Recognition of bacterial L-fucose mutarotase by a nanobody

Target, bacterial L-fucose mutarotase: MLKGIPSLLSPELLKIMMEMGHGDELVLGDGNFPAASCAQRLIRLDGHGVPEILDAILSLFPLDTYVDAPVAVMQVADSDPTVPVIWDEYRRIIAKHQPAKIQEIERFAFYDRARKSYAIIATGETALYANIILKKGVVKE

Starting nanobody binder, numbered sequentially like the target: QVQLQESGGGLVQPGGSLRLSCAASGTILSSYANGWYRQAPGKERELVASIYKTGSTLYAESVEGRFTISRDNVKNTLYLQMNSLKPEDTAMYYCRDRRHDSWGQGTQVTVSS

None of these binders was made or tested, and all structures and binding effects are predictions.

Mutant 1. The mutation R96Y replaced an arginine in the binder's CDR3 that had no stable contact with the target. Per the model, it probably enhanced recognition, and the mutant became the incumbent, the best design so far. Y96 lay against target V85, as did the binder's framework residue Y37. Binder Y52 gained contact with target E89, while binder T54 traded its backbone hydrogen bond to target E52 for close packing. An aromatic ring presumably made a better neighbor for the nonpolar valine than a flexible, charged arginine.

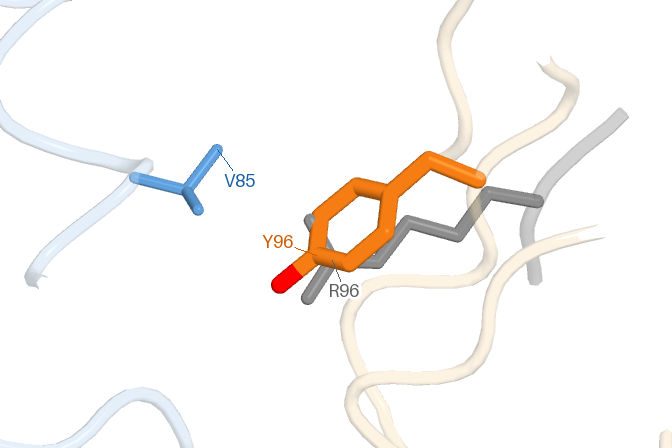
R96Y beside target V85, with the old side chain in gray, the new one in orange and target residues in blue. In every panel, a dashed line is a polar contact in that particular model; some don't hold up in repeat predictions, and the text doesn't count them.

Mutant 2. A33S changed a CDR1 alanine with no lasting target contact, and Y96R returned arginine in place of the tyrosine that rested on target V85. Against the target, this mutant was predicted to perform worse than the incumbent, which was retained. S33 found no partner, R96 only grazed V85, and binder Y37 lost its contact with that valine. Uncovering V85 was the likely cost, in agreement with mutant 1, although a contribution from A33S could not be excluded.

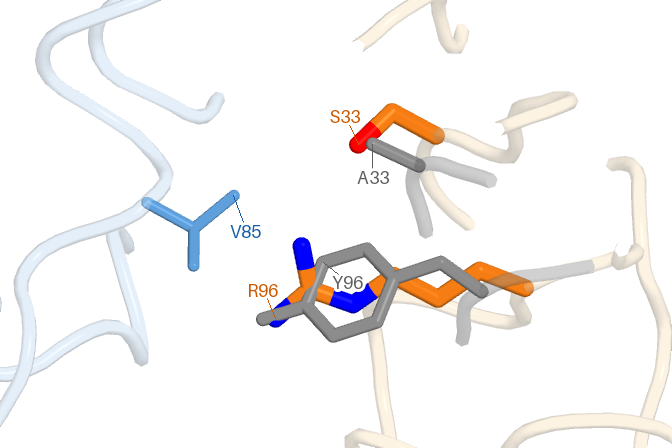
Y96R and A33S, shown with target V85.

Mutant 3. L58A shortened a CDR2 leucine that lay against E89, R92 and I93 on a target helix. The mutant was predicted to bind far less strongly than the incumbent and was dropped. The model could not place it reliably on the target, so no new contacts could be assigned. Leucine can cover both an isoleucine and the aliphatic stems of charged residues, and a lone methyl group probably left this surface unfilled.

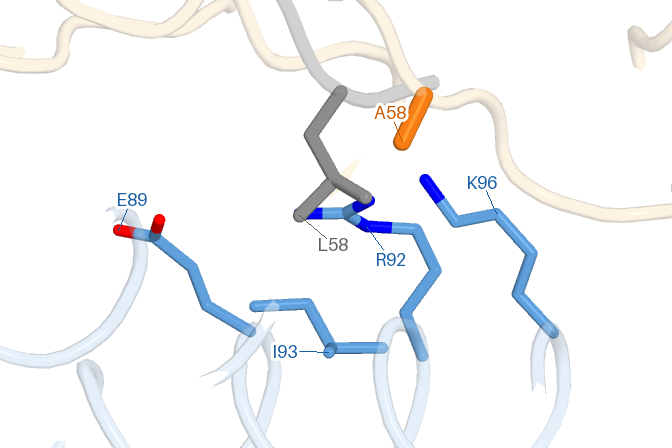
L58A, shown with target E89, R92, I93 and K96.

Mutant 4. S50L replaced a CDR2 serine that hydrogen-bonded to target E89, and L58V shortened the leucine lying over target E89, R92 and I93. Carrying both, the binder was predicted to be severely impaired in binding, and the incumbent stood. Again no dependable binding geometry emerged. Leucine at 50 could not donate the serine's hydrogen bond, and valine at 58 had less reach than leucine. Either change, or both, might have been responsible.

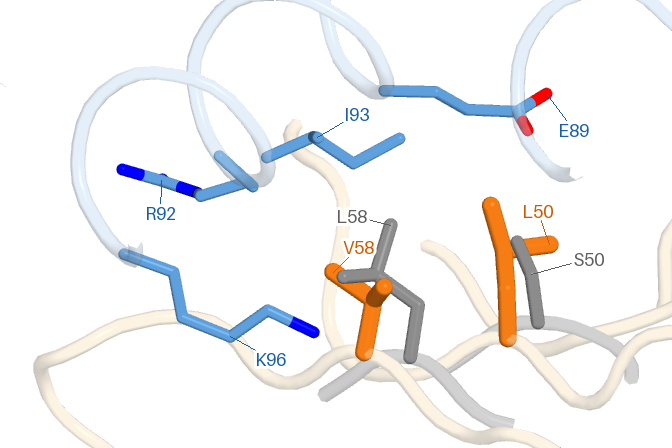
L58V and S50L, shown with target E89, R92, I93 and K96.

Mutant 5. Y32W and L58F enlarged two binder side chains. Y32, in CDR1, had contacted target G49 and E125 and hydrogen-bonded to E125 and the backbone of T126, while L58 had covered target E89, R92 and I93. The model estimated that the pair greatly diminished binding, and neither was kept. W32 lay against target H48, G49, G124 and E125 without the tyrosine's hydrogen bonds. F58 touched target R92, I93 and K96 but no longer E89. Target R92 lost its backbone hydrogen bond from binder Y59 and exchanged a salt bridge with binder E64 for one with binder E46. The larger rings may have shifted the binder's seating, though their effects could not be separated.

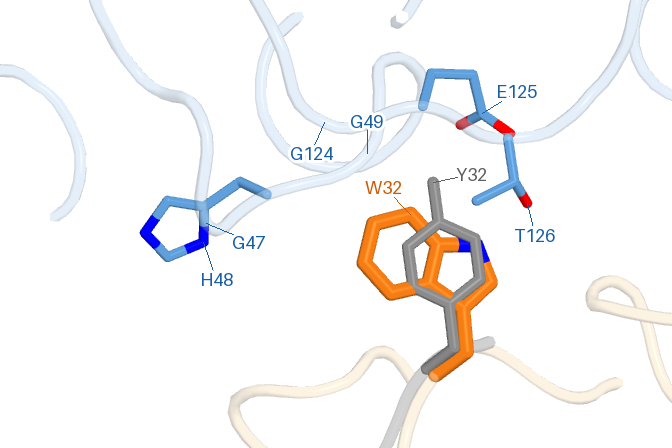
Y32W, shown with target G47, H48, G49, G124, E125 and T126.

Mutant 6. S56L replaced a CDR2 serine that only brushed target E52. Per the model, it probably impaired recognition, and the serine stayed. L56 came to rest against target D55. A nonpolar group beside a carboxylate can displace water without replacing its hydrogen bonds, which may explain why the added contact did not pay.

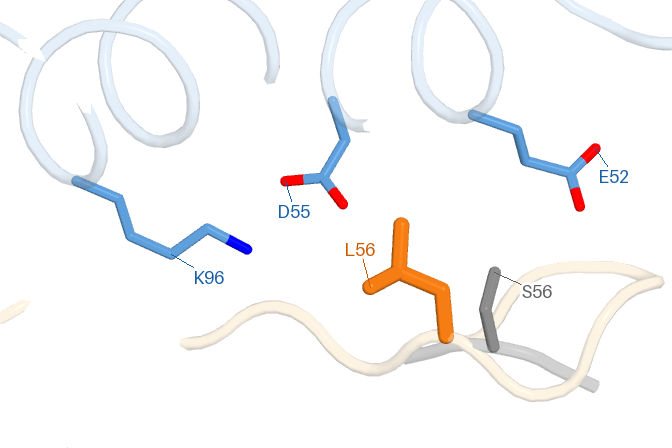
S56L, shown with target E52, D55 and K96.

Mutant 7. Y59R altered a CDR2 residue whose backbone hydrogen-bonded to target R92. The mutant was predicted to perform on par with the incumbent and did not displace it. R59 made the same bond. Because the interaction belonged to the main chain, the identity of the side chain apparently mattered little.

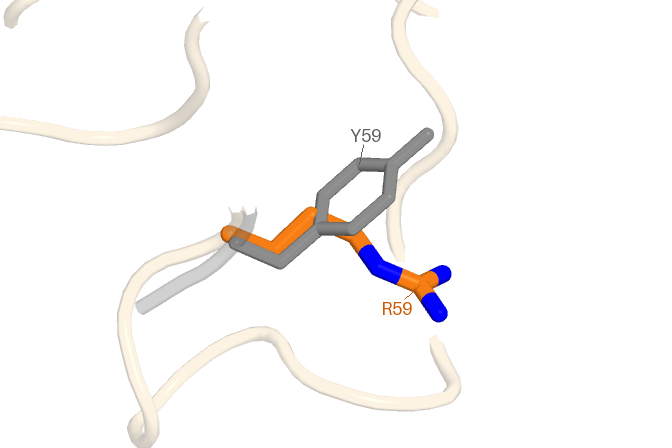
Y59R, with no target residue near enough to be drawn.

Mutant 8. Y52W enlarged a CDR2 tyrosine that lay against target P51, E52 and E89 and hydrogen-bonded to E89. The mutant was predicted to bind more strongly and became the new incumbent. W52 kept the hydrogen bond and the contacts with P51 and E52, and extended to target D55 and I93. Binder R98 also gained contact with P51, while binder T54 ceased to lie against E52. The indole probably suited this site because it covered more of the helical surface while still offering a donor to the glutamate.

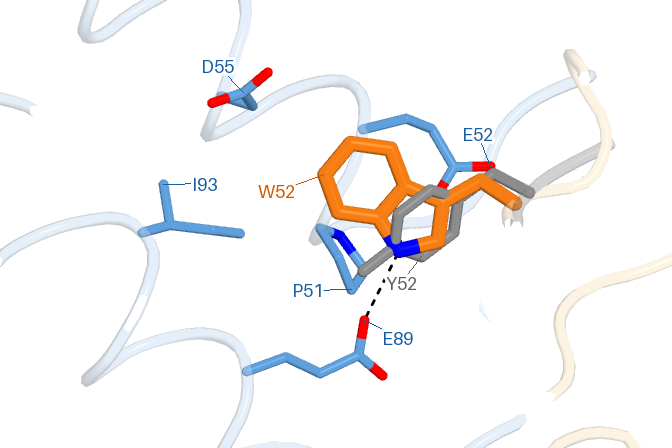
Y52W, shown with target P51, E52, D55, E89 and I93.

Mutant 9. R98Q removed the charge from a CDR3 arginine that formed salt bridges with target E89 and E125 and lay along target P51 and I86. Carrying it, the binder was predicted to be greatly impaired in binding, so the arginine remained. Q98 managed only a hydrogen bond to E125. Binder T54 regained contact with target E52, and binder L47 lost contact with target D88. The shorter, neutral amide presumably could neither span the two glutamates nor offset their charge.

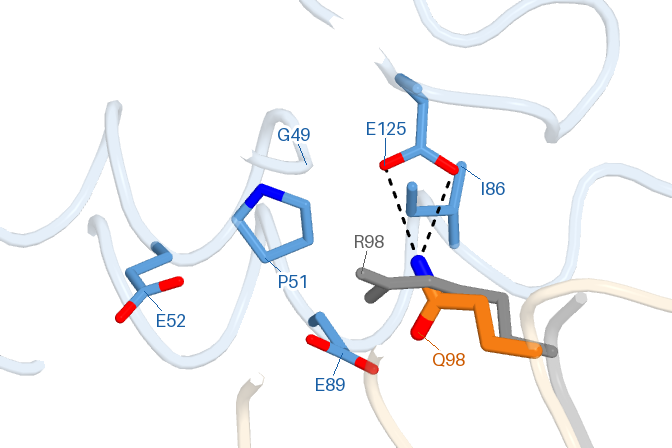
R98Q, shown with target G49, P51, E52, I86, E89 and E125.

Mutant 10. Y32L removed the binder tyrosine that lay against target E125 and hydrogen-bonded to it and to the backbone of T126. T54S trimmed a CDR2 threonine that now only skimmed target H48. The model estimated that the pair boosted binding, and both passed into a new incumbent. L32 made only glancing contact with target G49, G124, E125 and T126, but S54 hydrogen-bonded to target E52, and binder R98 gained contact with target A127. These gains may have outweighed the lost tyrosine bonds, although neither mutation could be credited alone.

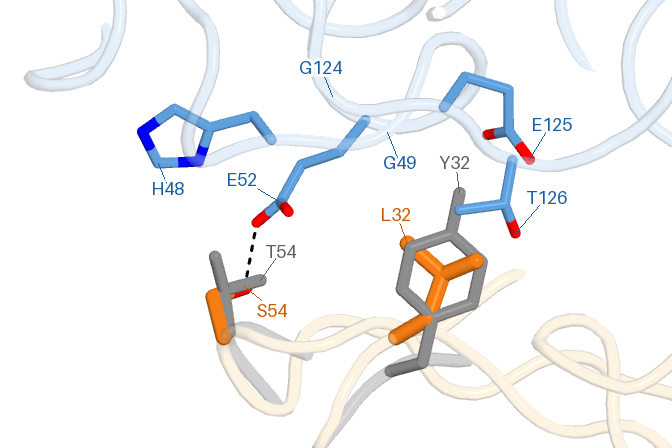
Y32L and T54S, shown with target H48, G49, E52, G124, E125 and T126.

Mutant 11. S50T added a methyl group to the binder serine that hydrogen-bonded to target E89. Per the model, it probably left recognition intact, and the incumbent was unchanged. T50 rested against E89 without the hydrogen bond. That bond thus appeared dispensable, at least when a small side chain supplied packing in its place.

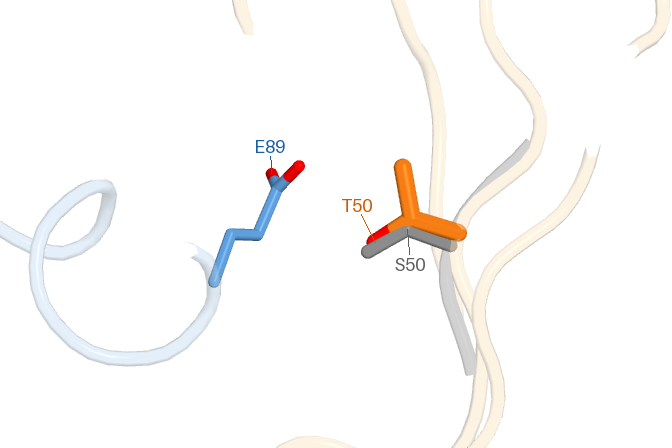
S50T, shown with target E89.

Mutant 12. R98L put leucine in place of the binder arginine that paired with target E89 and E125 and touched target P51, I86 and A127. The mutant was predicted to perform far worse than the incumbent and was set aside. Its position on the target was too uncertain to describe contacts. Leucine might have mimicked part of the arginine's aliphatic stem, but it offered nothing to the two carboxylates.

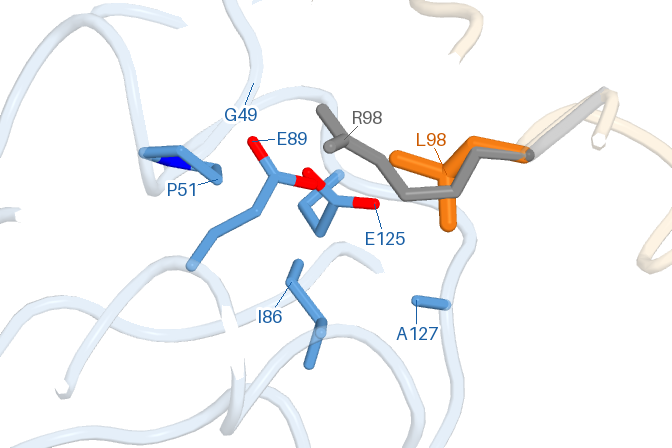
R98L laid onto the incumbent's pose, with target G49, P51, I86, E89, E125 and A127.

Mutant 13. R98Y exchanged the same arginine, with its salt bridges to target E89 and E125, for an aromatic residue. The mutant was expected to bind far less strongly than the incumbent, which again stood. The model found no trustworthy arrangement for the complex. With an amide, an aliphatic group and a phenol all faring poorly, the site seemed to call for positive charge on a long, flexible side chain.

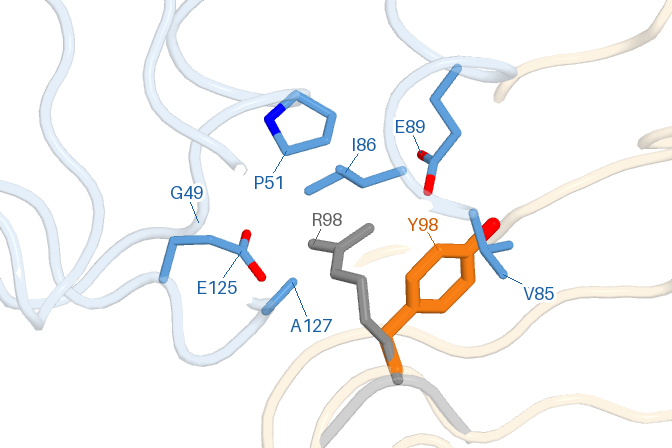
R98Y laid onto the incumbent's pose, with target G49, P51, V85, I86, E89, E125 and A127.

Mutant 14. L32N made a polar residue of the binder leucine that lightly touched target G49, G124, E125 and T126. Carrying it, the binder was essentially unchanged in predicted binding, and leucine was retained. N32 had no persistent target contact, and binder K53 lost its hydrogen bond to the backbone of target G47. Neither that bond nor the leucine's light contacts seemed to contribute much.

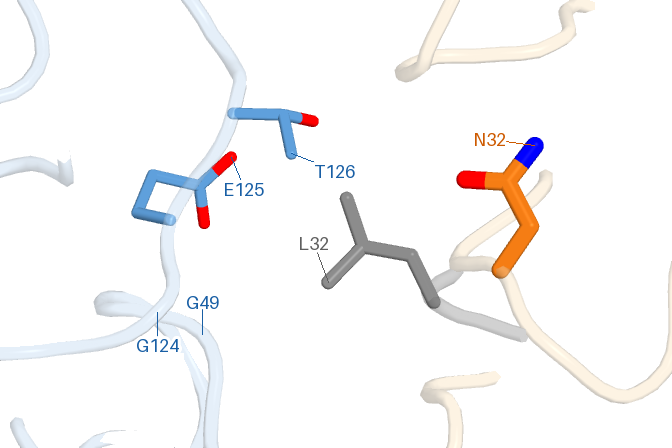
L32N, shown with target G49, G124, E125 and T126.

Mutant 15. W52Y and Y96R restored two starting residues. Binder W52 had covered target P51, E52, D55 and I93 and hydrogen-bonded to E89, while binder Y96 had rested on target V85. The model estimated that the pair sharply diminished binding, and the incumbent was kept. Y52 preserved the hydrogen bond but no longer reached D55 or I93, and R96 scarcely met V85. Binder R45 lost both its contact with V85 and its salt bridge to target D88, although binder L32 settled against target T126. Both reversions probably contributed, since each forward mutation had helped on its own.

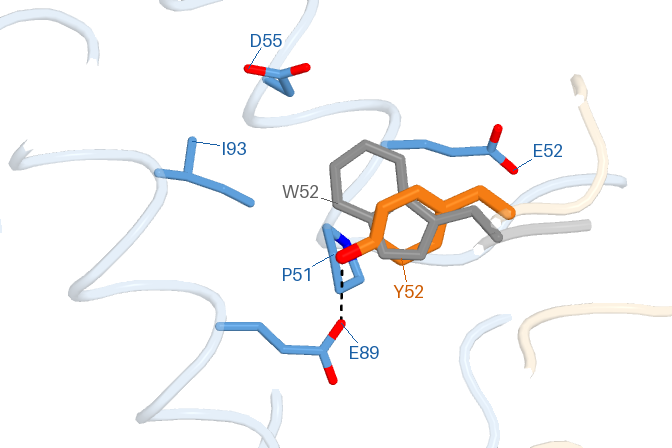
W52Y, shown with target P51, E52, D55, E89 and I93.

The best design overall was mutant 10, which carried Y32L, Y52W, T54S and R96Y. It was predicted to bind far better than the starting nanobody, through an interface modelled with confidence.

Its sequence: QVQLQESGGGLVQPGGSLRLSCAASGTILSSLANGWYRQAPGKERELVASIWKSGSTLYAESVEGRFTISRDNVKNTLYLQMNSLKPEDTAMYYCYDRRHDSWGQGTQVTVSS

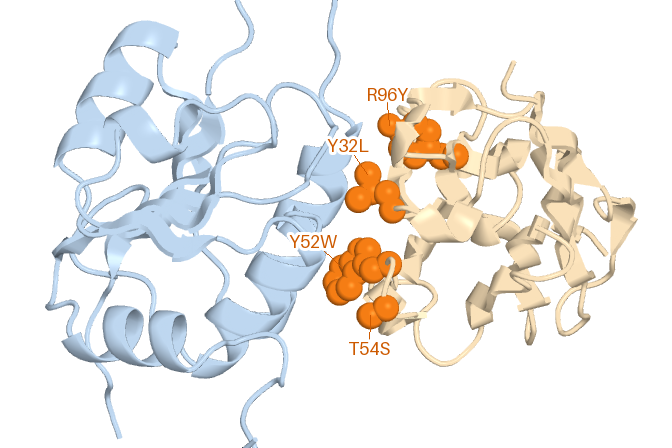
The whole final complex, with the target in pale blue, the binder in pale orange and side chains that differ from the start as orange spheres.

The predictions favored a binder that met this acidic surface with well-placed charge and fitted nonpolar packing. Arginine at binder position 98 bridged target E89 and E125, and leucine at 58 covered target E89, R92 and I93. Tryptophan at 52 spread across target P51, E52, D55 and I93 while hydrogen-bonding to E89. Tyrosine at 96 joined framework residues Y37, R45 and W103 around target V85. In the final model, binder R45 and E64 also formed salt bridges with target D88 and R92, respectively.

There was more latitude at binder position 50 (serine or threonine), 32 (leucine or asparagine) and 59 (tyrosine or arginine, acting through the backbone). Serine at 54, bonded to target E52, was favored in combination with L32. The predictions argued against neutral replacements for R98, alanine at 58, leucine at 56 and a return to arginine at 96. Valine or phenylalanine at 58, leucine at 50 and tryptophan at 32 also warranted caution, though each appeared only in a double mutant.